# Fitting a nanobody to the helical face of an anti-sigma factor antagonist

This site poses a problem of mixed chemistry. Its helices display valine, leucine and isoleucine, which favor burial, beside serine and threonine, whose hydroxyls need hydrogen-bond partners when water is displaced. The target is an anti-sigma factor antagonist from unclassified Acidobacteriota, possibly one domain of it, and the binder is a nanobody. All structures and binding effects here come from computation, not experiment.

Target sequence: MKIDVRVRGGVQILDVEGKITIGRGDVALREAVQQQLAGGATRLLINLKDVSTIDSSGVGELVSAYTTVTNRGGKLKLVNLPPKVNDILQITQLITVFETFNDEEEAIGSF

Starting nanobody: QVQLVETGGGLVQAGGSLRLSCAASGRTFSRDIMAWFRQAPGTEREFVALIWWVGLPQYADSVKGRFVISRDNDKNMAYLQMNSLKSEDTAIYYCGALKLENILYPRAPEFYDYWGQGTQVTVSS

In silico complex, binder last:
């Protein structure tokens, strides 16, 4: 799994590619979010366009990232949910927890 | 040996409050969902509330705004504060724990790895 960081309009955009799954994928997501927070970021946007799948560990890391950012007074939002990821967030009832967008410009403007 | 033990059930008048506790032992639950389910006679066990290990709660629509779930990871405890109780809340309340491997179905009782013995809550009119 690969994560690239972009900064636009004071928003840290994490471009995630591959599988957010137990082992490397979930750890990579956790470390990337922690690194942005350590650098002082308070506005995080996770771009899921190129995510192929997510498992239970990946979902757990998304929830942990959301909670950590929120507890620090920041905001974490999601953009470009693939159908499979969207279905998993629906099943877990997490779709009502996250703010989700289909357009990056709209997501950035919502901060 | 893993154990979940519920306490705090009892008889209460409609409009009243109760606080349920679930003491967990025999393992660390730091990456588990903790949940409360309930079962009235002749029904299936139904979801009430759950809480992720990081403190994010979720509720059944029927209890939202009346019940508050919480947890204390240092004490391996989960709690359910039940306010504005109604007669339809009468049931045996079960504490459950769901391991990380199974968290994709957190409201389905058949996926829960551990259960307590239950505690009776009776709401009189």
């Amino acid at each position: 799994m690969k994560i690239d960081v972009r900064v636009r309009g004071g928003v840290q955009i994490l471009d995630v590619e591959g599988k957010i799954t137990i082992g490397r994928g979930d750890v990579a997501l956790r470390e990337a979010v922690q690194q942005q927070l350590a650098g002082g970021a308070t506005r995080l946007l996770i771009n899921l366009k190129d995510v192929s799948t997510i498992d239970s560990s990946g979902v757990g890391e998304l929830v942990s990232a959301y909670t950590t950012v929120t507890n620090r007074g920041g905001k974490l939002k999601l953009v470009n949910l693939p159908p499979k990821v969207n279905d998993i967030l629906q099943i877990t009832q997490l779709i009502t927890v996250f703010e989700t967008f289909n357009d990056e410009e709209e997501a950035i403007g919502s901060f | 040996q893993v154990q979940l033990v519920e306490t705090g059930g009892g008889l209460v008048q409609a409009g009243g409050s109760l606080r349920l506790s679930c003491a967990a032992s025999g393992r660390t639950f730091s990456r588990d969902i903790m949940a409360w389910f309930r079962q009235a006679p002749g029904t299936e066990r139904e979801f009430v509330a759950l809480i992720w290990w990081v403190g994010l709660p979720q509720y059944a629509d029927s209890v939202k705004g009346r019940f508050v779930i919480s947890r204390d990871n240092d004490k391996n405890m989960a709690y359910l504060q039940m306010n504005s109780l109604k007669s339809e809340d009468t049931a045996i309340y079960y504490c459950g724990a769901l391991k990380l491997e199974n968290i994709l179905y957190p409201r389905a009782p058949e996926f829960y790895d551990y259960w307590g013995q239950g505690t009776q809550v009776t709401v009189s009119s």

Residues are numbered sequentially along each chain, not by an antibody scheme. Of the nanobody's three binding loops, CDR1 supplies Arg31, CDR2 the contacts from Trp52 to Gln58, and CDR3 those from Leu100 to Arg107. Every change is in the nanobody. Each candidate is ranked by predicted binding against the parent, the best design so far, and its changes carry forward only if it ranks higher.

## The three loops across the site

What do Leu100→Ile and Tyr105→Trp do in CDR3?

Result: The candidate ranks lower. Ile100 keeps the backbone hydrogen bond to target Ser56 and the contact with target Ser57, while Trp105 rests on target Ile91 as tyrosine does. These unchanged contacts do not explain the drop.

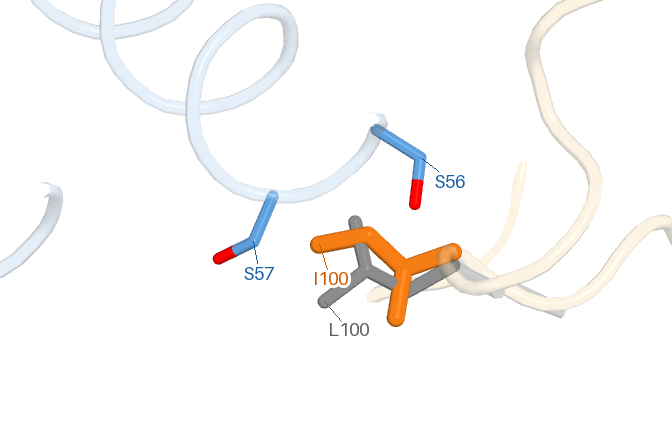
Leu100→Ile is shown with the old side chain in gray, the new one in orange, and target Ser56 and Ser57 in blue. Only one of the repeated predictions is pictured each time, with dashes for its possible hydrogen bonds; the text follows the consensus of the predictions, so the two can differ.

How does the design respond to Arg31→Phe, Pro106→Glu and Arg107→Leu?

Result: It ranks far lower, and no reliable binding pose emerges. In the parent, Arg31 forms a salt bridge with target Glu61, despite the like charge of target Arg30 nearby, while Pro106 and Arg107 lie against target Thr92 and Gln93. Losing the salt bridge or pressing a carboxylate into the interface could each be costly.

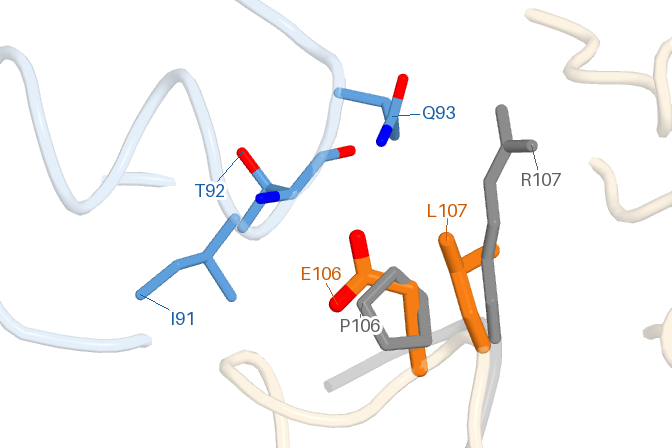
Pro106→Glu and Arg107→Leu are overlaid on the parent's pose beside target Ile91, Thr92 and Gln93.

What follows from Trp52→Val, Trp53→Leu and Gln58→Ile in CDR2?

Result: This combination ranks far lower and cannot be placed with confidence. The parent's Trp52 covers target Val59, Val63 and Leu94, and its Trp53 lies over target Gly60 while hydrogen bonding to target Ser64. Gln58 bonds to the target backbone at Thr92 and Gln93. Small aliphatic side chains offer neither broad rings nor hydrogen-bond donors, which probably costs the loop its fit.

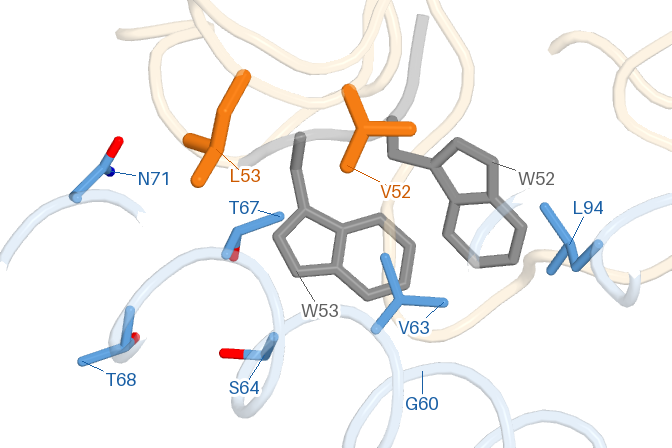
Trp52→Val and Trp53→Leu appear with target residues including Gly60, Val63, Ser64 and Leu94.

Where do Val54→His, Leu56→Thr and Leu104→His leave the design?

Result: Far lower in rank, with an uncertain pose. In the parent, Val54 touches target Val63, Ser64 and Thr67, Leu56 meets target Val63 and Val97, and Leu104 meets target Ser56 and Val59. All three replacements are more polar and differently shaped, so together they may suit this valine-rich surface poorly.

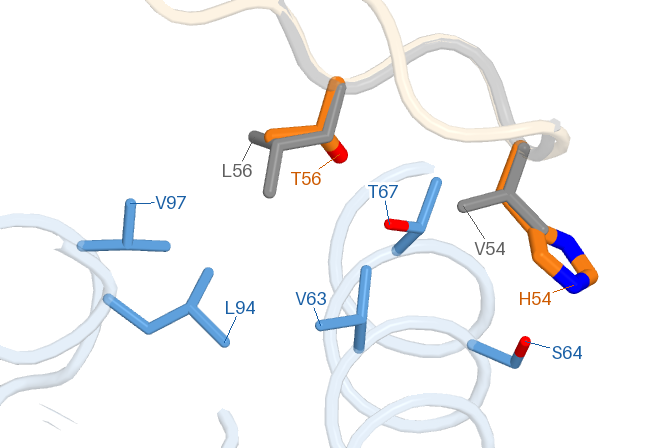
Val54→His and Leu56→Thr are superimposed on the parent's pose near target Val63, Ser64, Thr67 and Val97.

## CDR3 between target Ser56 and Gln93

What happens with Leu100→Met, Glu101→Ser and Tyr105→His?

Result: The candidate ranks about level with the parent. Met100 retains the backbone bond to target Ser56 but leaves target Ser57, and position 101 only grazes target Ser56 either way. His105 gives up tyrosine's hold on target Ile91. Both lost contacts seem dispensable in this combination.

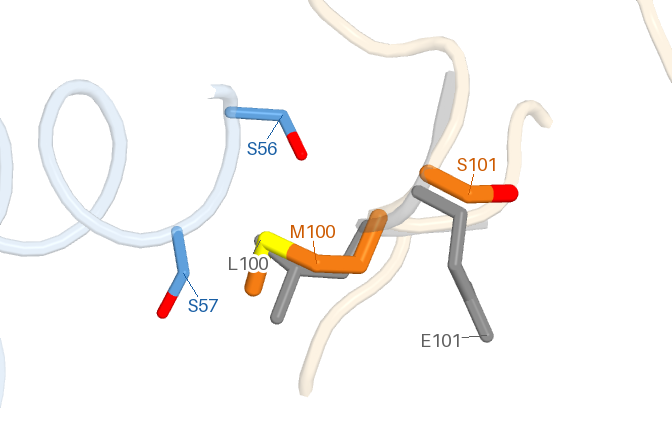
Leu100→Met and Glu101→Ser are drawn beside target Ser56 and Ser57.

How does Leu100→Ala fare alongside Leu104→Ile?

Result: The pair ranks lower. Ala100 keeps the backbone bond to target Ser56 and loses target Ser57. Ile104 abandons leucine's contacts with target Ser56 and Val59, merely brushing target Ile91 and Thr92. Since the previous candidate tolerates the same lost contact at 100, suspicion falls on 104, where branching nearer the backbone may spoil the fit.

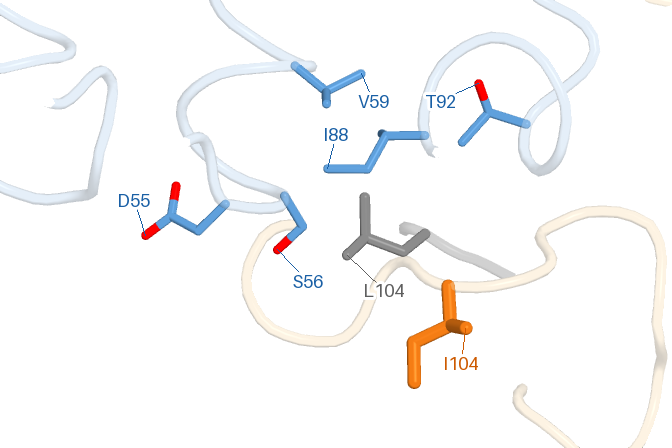
Leu104→Ile is shown among target Ser56, Val59, Ile88 and Thr92.

What if Leu100→Ile comes with Arg107→Asn?

Result: The rank is essentially unchanged. Ile100 preserves leucine's contacts, while the shorter Asn107 scarcely reaches target Gln93, so arginine appears unnecessary there. The comparison also suggests that Trp105 is the liability in the first candidate, though it is not tested alone.

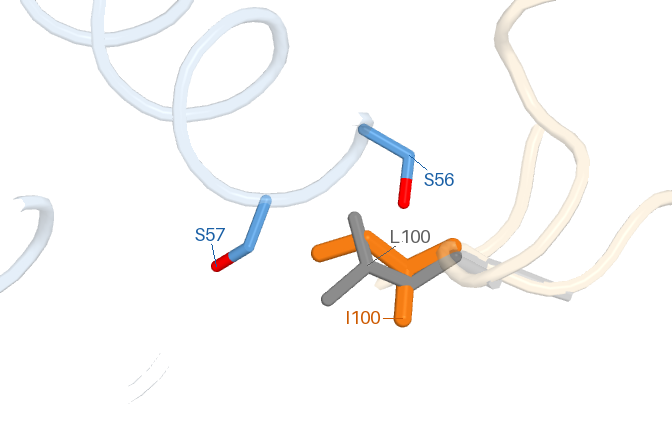
Leu100→Ile sits next to target Ser56 and Ser57.

## CDR2 at target Thr67 and CDR3 at target Thr92

What comes of Val54→Thr, Tyr105→Gly and Pro106→Leu?

Result: This candidate ranks higher and becomes the parent. Threonine resembles valine in shape, so Thr54 still fits against target Val63, Ser64 and Thr67, and its hydroxyl adds a hydrogen bond to the last of these. Gly105 makes no lasting contact, but Leu104 now reaches target Ile91 in tyrosine's stead. Leu106 takes over proline's contact with target Thr92. The new bond is a plausible contributor, as is a rearranged CDR3.

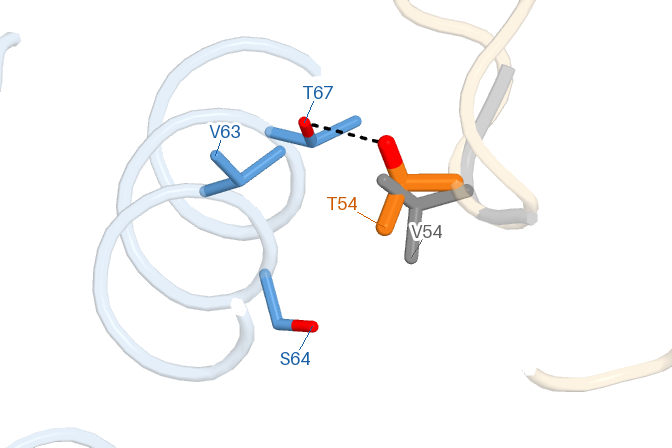
Val54→Thr faces target Val63, Ser64 and Thr67.

How does this parent take Trp52→Ile, Ile103→Phe and Arg107→Asn?

Result: The candidate ranks far lower, without a dependable pose. The parent has Trp52 on target Val63 and Leu94, Ile103 on target Ser56 and Val59, and Arg107 on target Gln93. Asn107 is tolerated earlier, so the likelier causes are the missing ring at 52 or crowding by the new ring at 103.

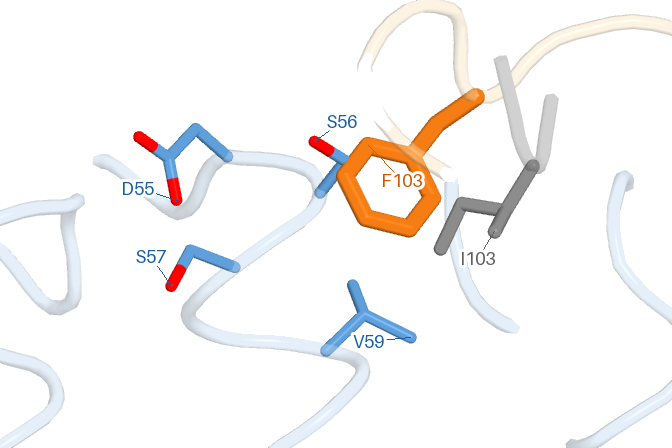
Ile103→Phe is laid over the parent's pose near target Asp55, Ser56, Ser57 and Val59.

What is the effect of Thr54→Lys, Leu100→Val and Leu104→Gln?

Result: Together they rank lower. Lys54 touches only target Ser64, forfeiting the bond to target Thr67. Val100 keeps its backbone bond but leaves target Ser57. Where Leu104 nestles against target Ile88 and Ile91, polar Gln104 just skims the latter. Ile103 gains contact with target Thr92 and Arg107 a hydrogen bond to target Gln93, apparently too little to compensate.

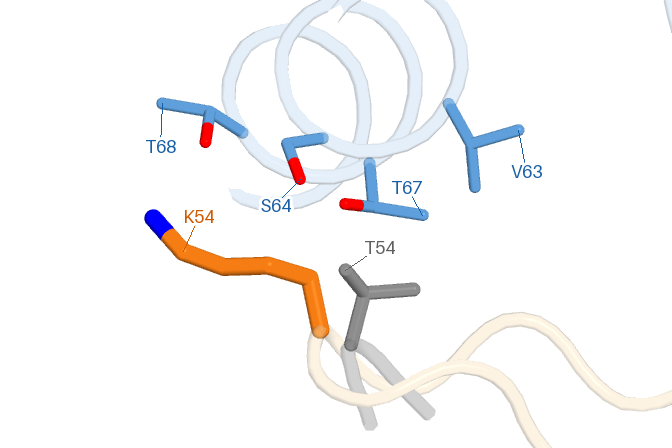
Thr54→Lys is drawn with target Val63, Ser64, Thr67 and Thr68.

What do Thr54→Val and Leu106→Pro do while Gly105 stays?

Result: The design ranks far lower. Val54 loses the bond to target Thr67 and the contact with target Val63, although Trp52 picks up target Val59. Pro106 still meets target Thr92, but Leu100, Ile103 and Leu104 lose packing against target Ser56, Val59 and Ile91, respectively. Gly105 alone therefore does not reproduce the earlier gain, which needs Thr54, Leu106 or both.

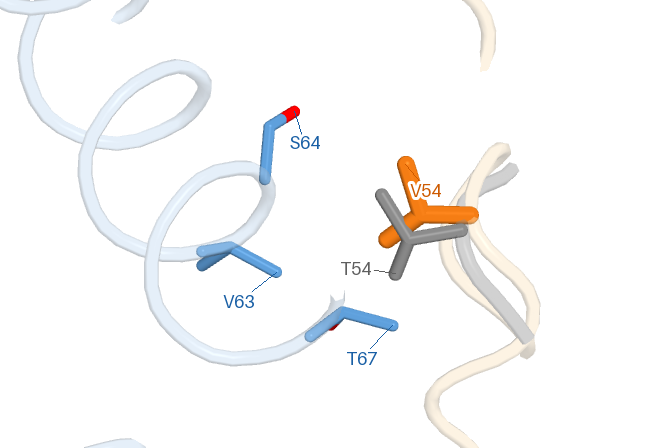
Thr54→Val appears opposite target Val63, Ser64 and Thr67.

## Around target Gln93 and the helix beneath CDR2

How do Glu101→Lys and Arg107→Leu compare with the parent?

Result: They rank higher, and both pass into the new parent. Lys101, like glutamate, hardly touches target Ser56, and Leu107 lies against target Gln93 as arginine does. The contacts offer no clear explanation. Leucine may be cheaper to remove from water, or the loop's altered charge may help.

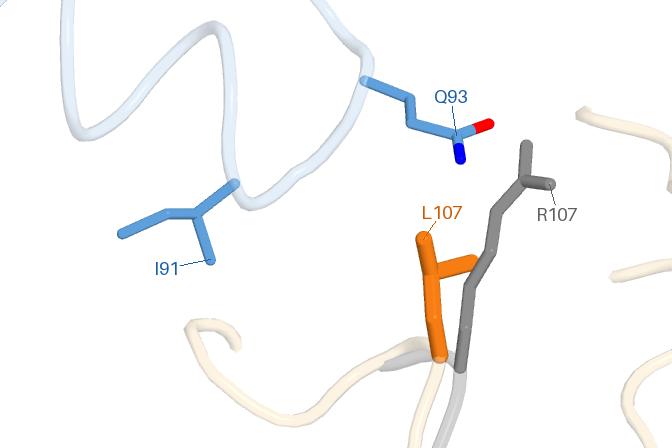
Arg107→Leu is shown beside target Ile91 and Gln93.

What happens when Trp53→Leu accompanies Thr54→Val?

Result: The rank is lower. Trp53 covers target Gly60, whereas Leu53 finds no stable partner. Glycine leaves a flat opening on a helix, which a broad ring probably fills better. Val54 stays against target Ser64 and Thr67 but lacks the hydrogen bond, so either change could be responsible.

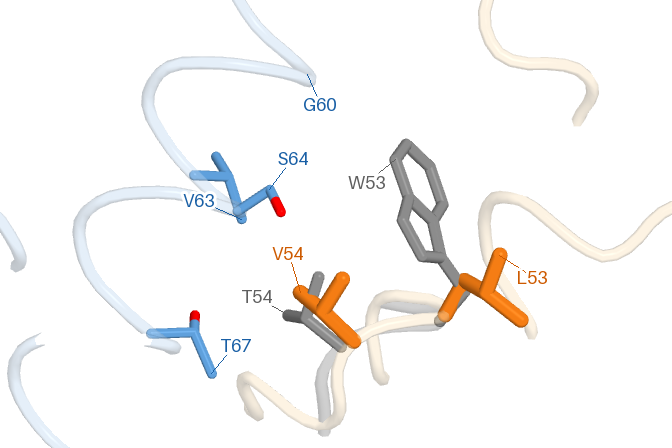
Trp53→Leu and Thr54→Val lie along target Gly60, Val63, Ser64 and Thr67.

Where does a candidate with Leu56→Tyr and Leu106→Met stand?

Result: It ranks far lower than the parent. Tyr56 keeps leucine's contacts with target Val63 and Val97 and adds target Tyr66, while Met106 remains on target Thr92. Elsewhere, Leu104 parts from target Ile88. The bulkier ring or the more flexible methionine may shift how the loops sit, and an added contact does not guarantee a better fit.

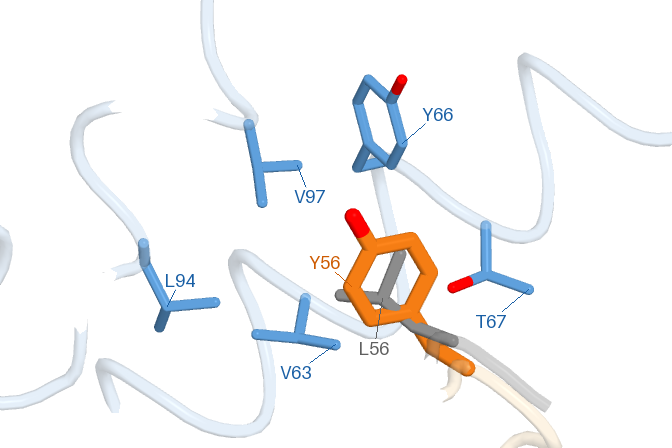
Leu56→Tyr appears among target Val63, Tyr66, Leu94 and Val97.

What do Lys101→Glu and Leu107→Thr bring?

Result: A lower rank. Position 101 remains at the fringe of target Ser56, the short Thr107 hardly reaches target Gln93, and Leu104 loses target Ile88. This supports a benefit from Lys101, Leu107 or both, without separating them.

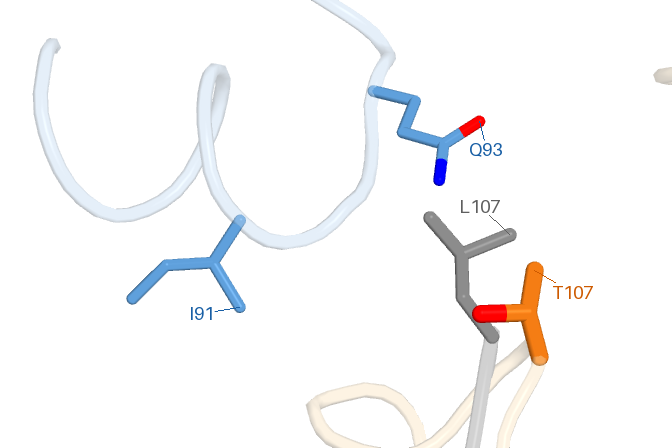
Leu107→Thr is drawn near target Ile91 and Gln93.

How does Thr54→Val fare with Lys101→Phe?

Result: This pair ranks far lower. Val54 still touches target Ser64 and Thr67 but cannot make threonine's hydrogen bond, and Phe101 only brushes target Ser56, as lysine does. The lost bond is a recurring suspect, although trading a charge for a hydrophobic ring with little to cover may add to the cost.

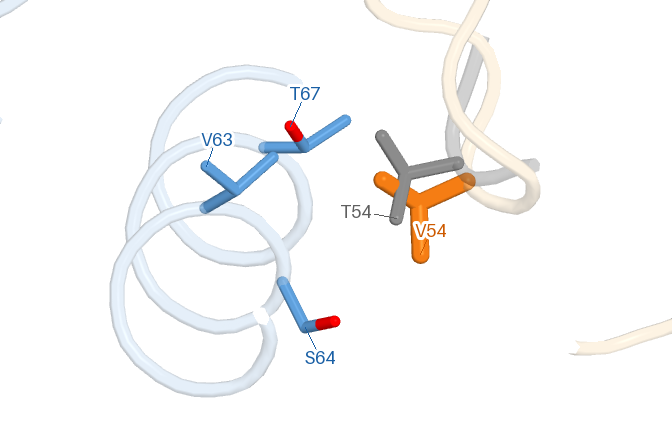
Thr54→Val is pictured against target Val63, Ser64 and Thr67.

## The whole interface

The best design carries Val54→Thr, Tyr105→Gly and Pro106→Leu, together with Glu101→Lys and Arg107→Leu. It ranks far higher than the starting nanobody, and its interface is predicted with confidence.

Final nanobody: QVQLVETGGGLVQAGGSLRLSCAASGRTFSRDIMAWFRQAPGTEREFVALIWWTGLPQYADSVKGRFVISRDNDKNMAYLQMNSLKSEDTAIYYCGALKLKNILGLLAPEFYDYWGQGTQVTVSS

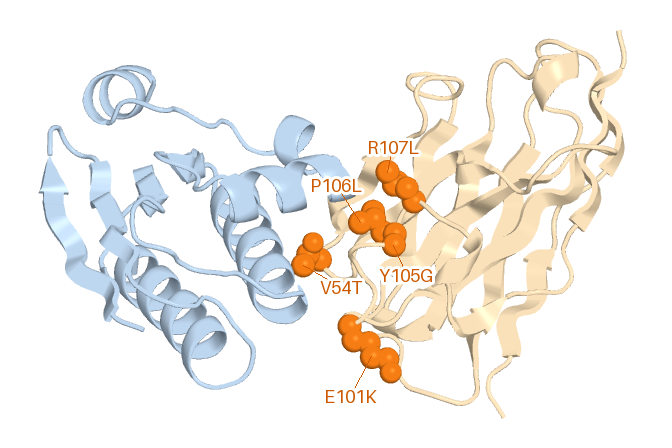
The final complex shows the target in pale blue and the nanobody in pale orange, with side chains that differ from the start as orange spheres.

In CDR2, the predictions favor broad nonpolar cover with well-placed polar groups: Trp52 on target Val63 and Leu94, Trp53 over target Gly60, Leu56 on target Val63 and Val97, and Gln58 bonded to the backbone of target Thr92. At 54 they favor a compact hydroxyl side chain that bonds to target Thr67. Every candidate that gives up Thr54 ranks lower, though always with other changes. In CDR1, Arg31 retains its salt bridge to target Glu61.

In CDR3, they favor aliphatic side chains: Ile103 on target Ser56 and Val59, and Leu104, Leu106 and Leu107 on target Ile88, Thr92 and Gln93, respectively. Position 100 bonds to target Ser56 through its backbone and seems to accept leucine, isoleucine or methionine. Position 105 needs no side chain in this setting, and any benefit of Lys101 is probably indirect.

The predictions disfavor combinations that shrink the CDR2 tryptophans, remove the hydroxyl at 54, replace Leu56 or Leu104, or drop Arg31 while putting an acid at 106. Because every candidate carries several changes, each preference for a single position remains an inference.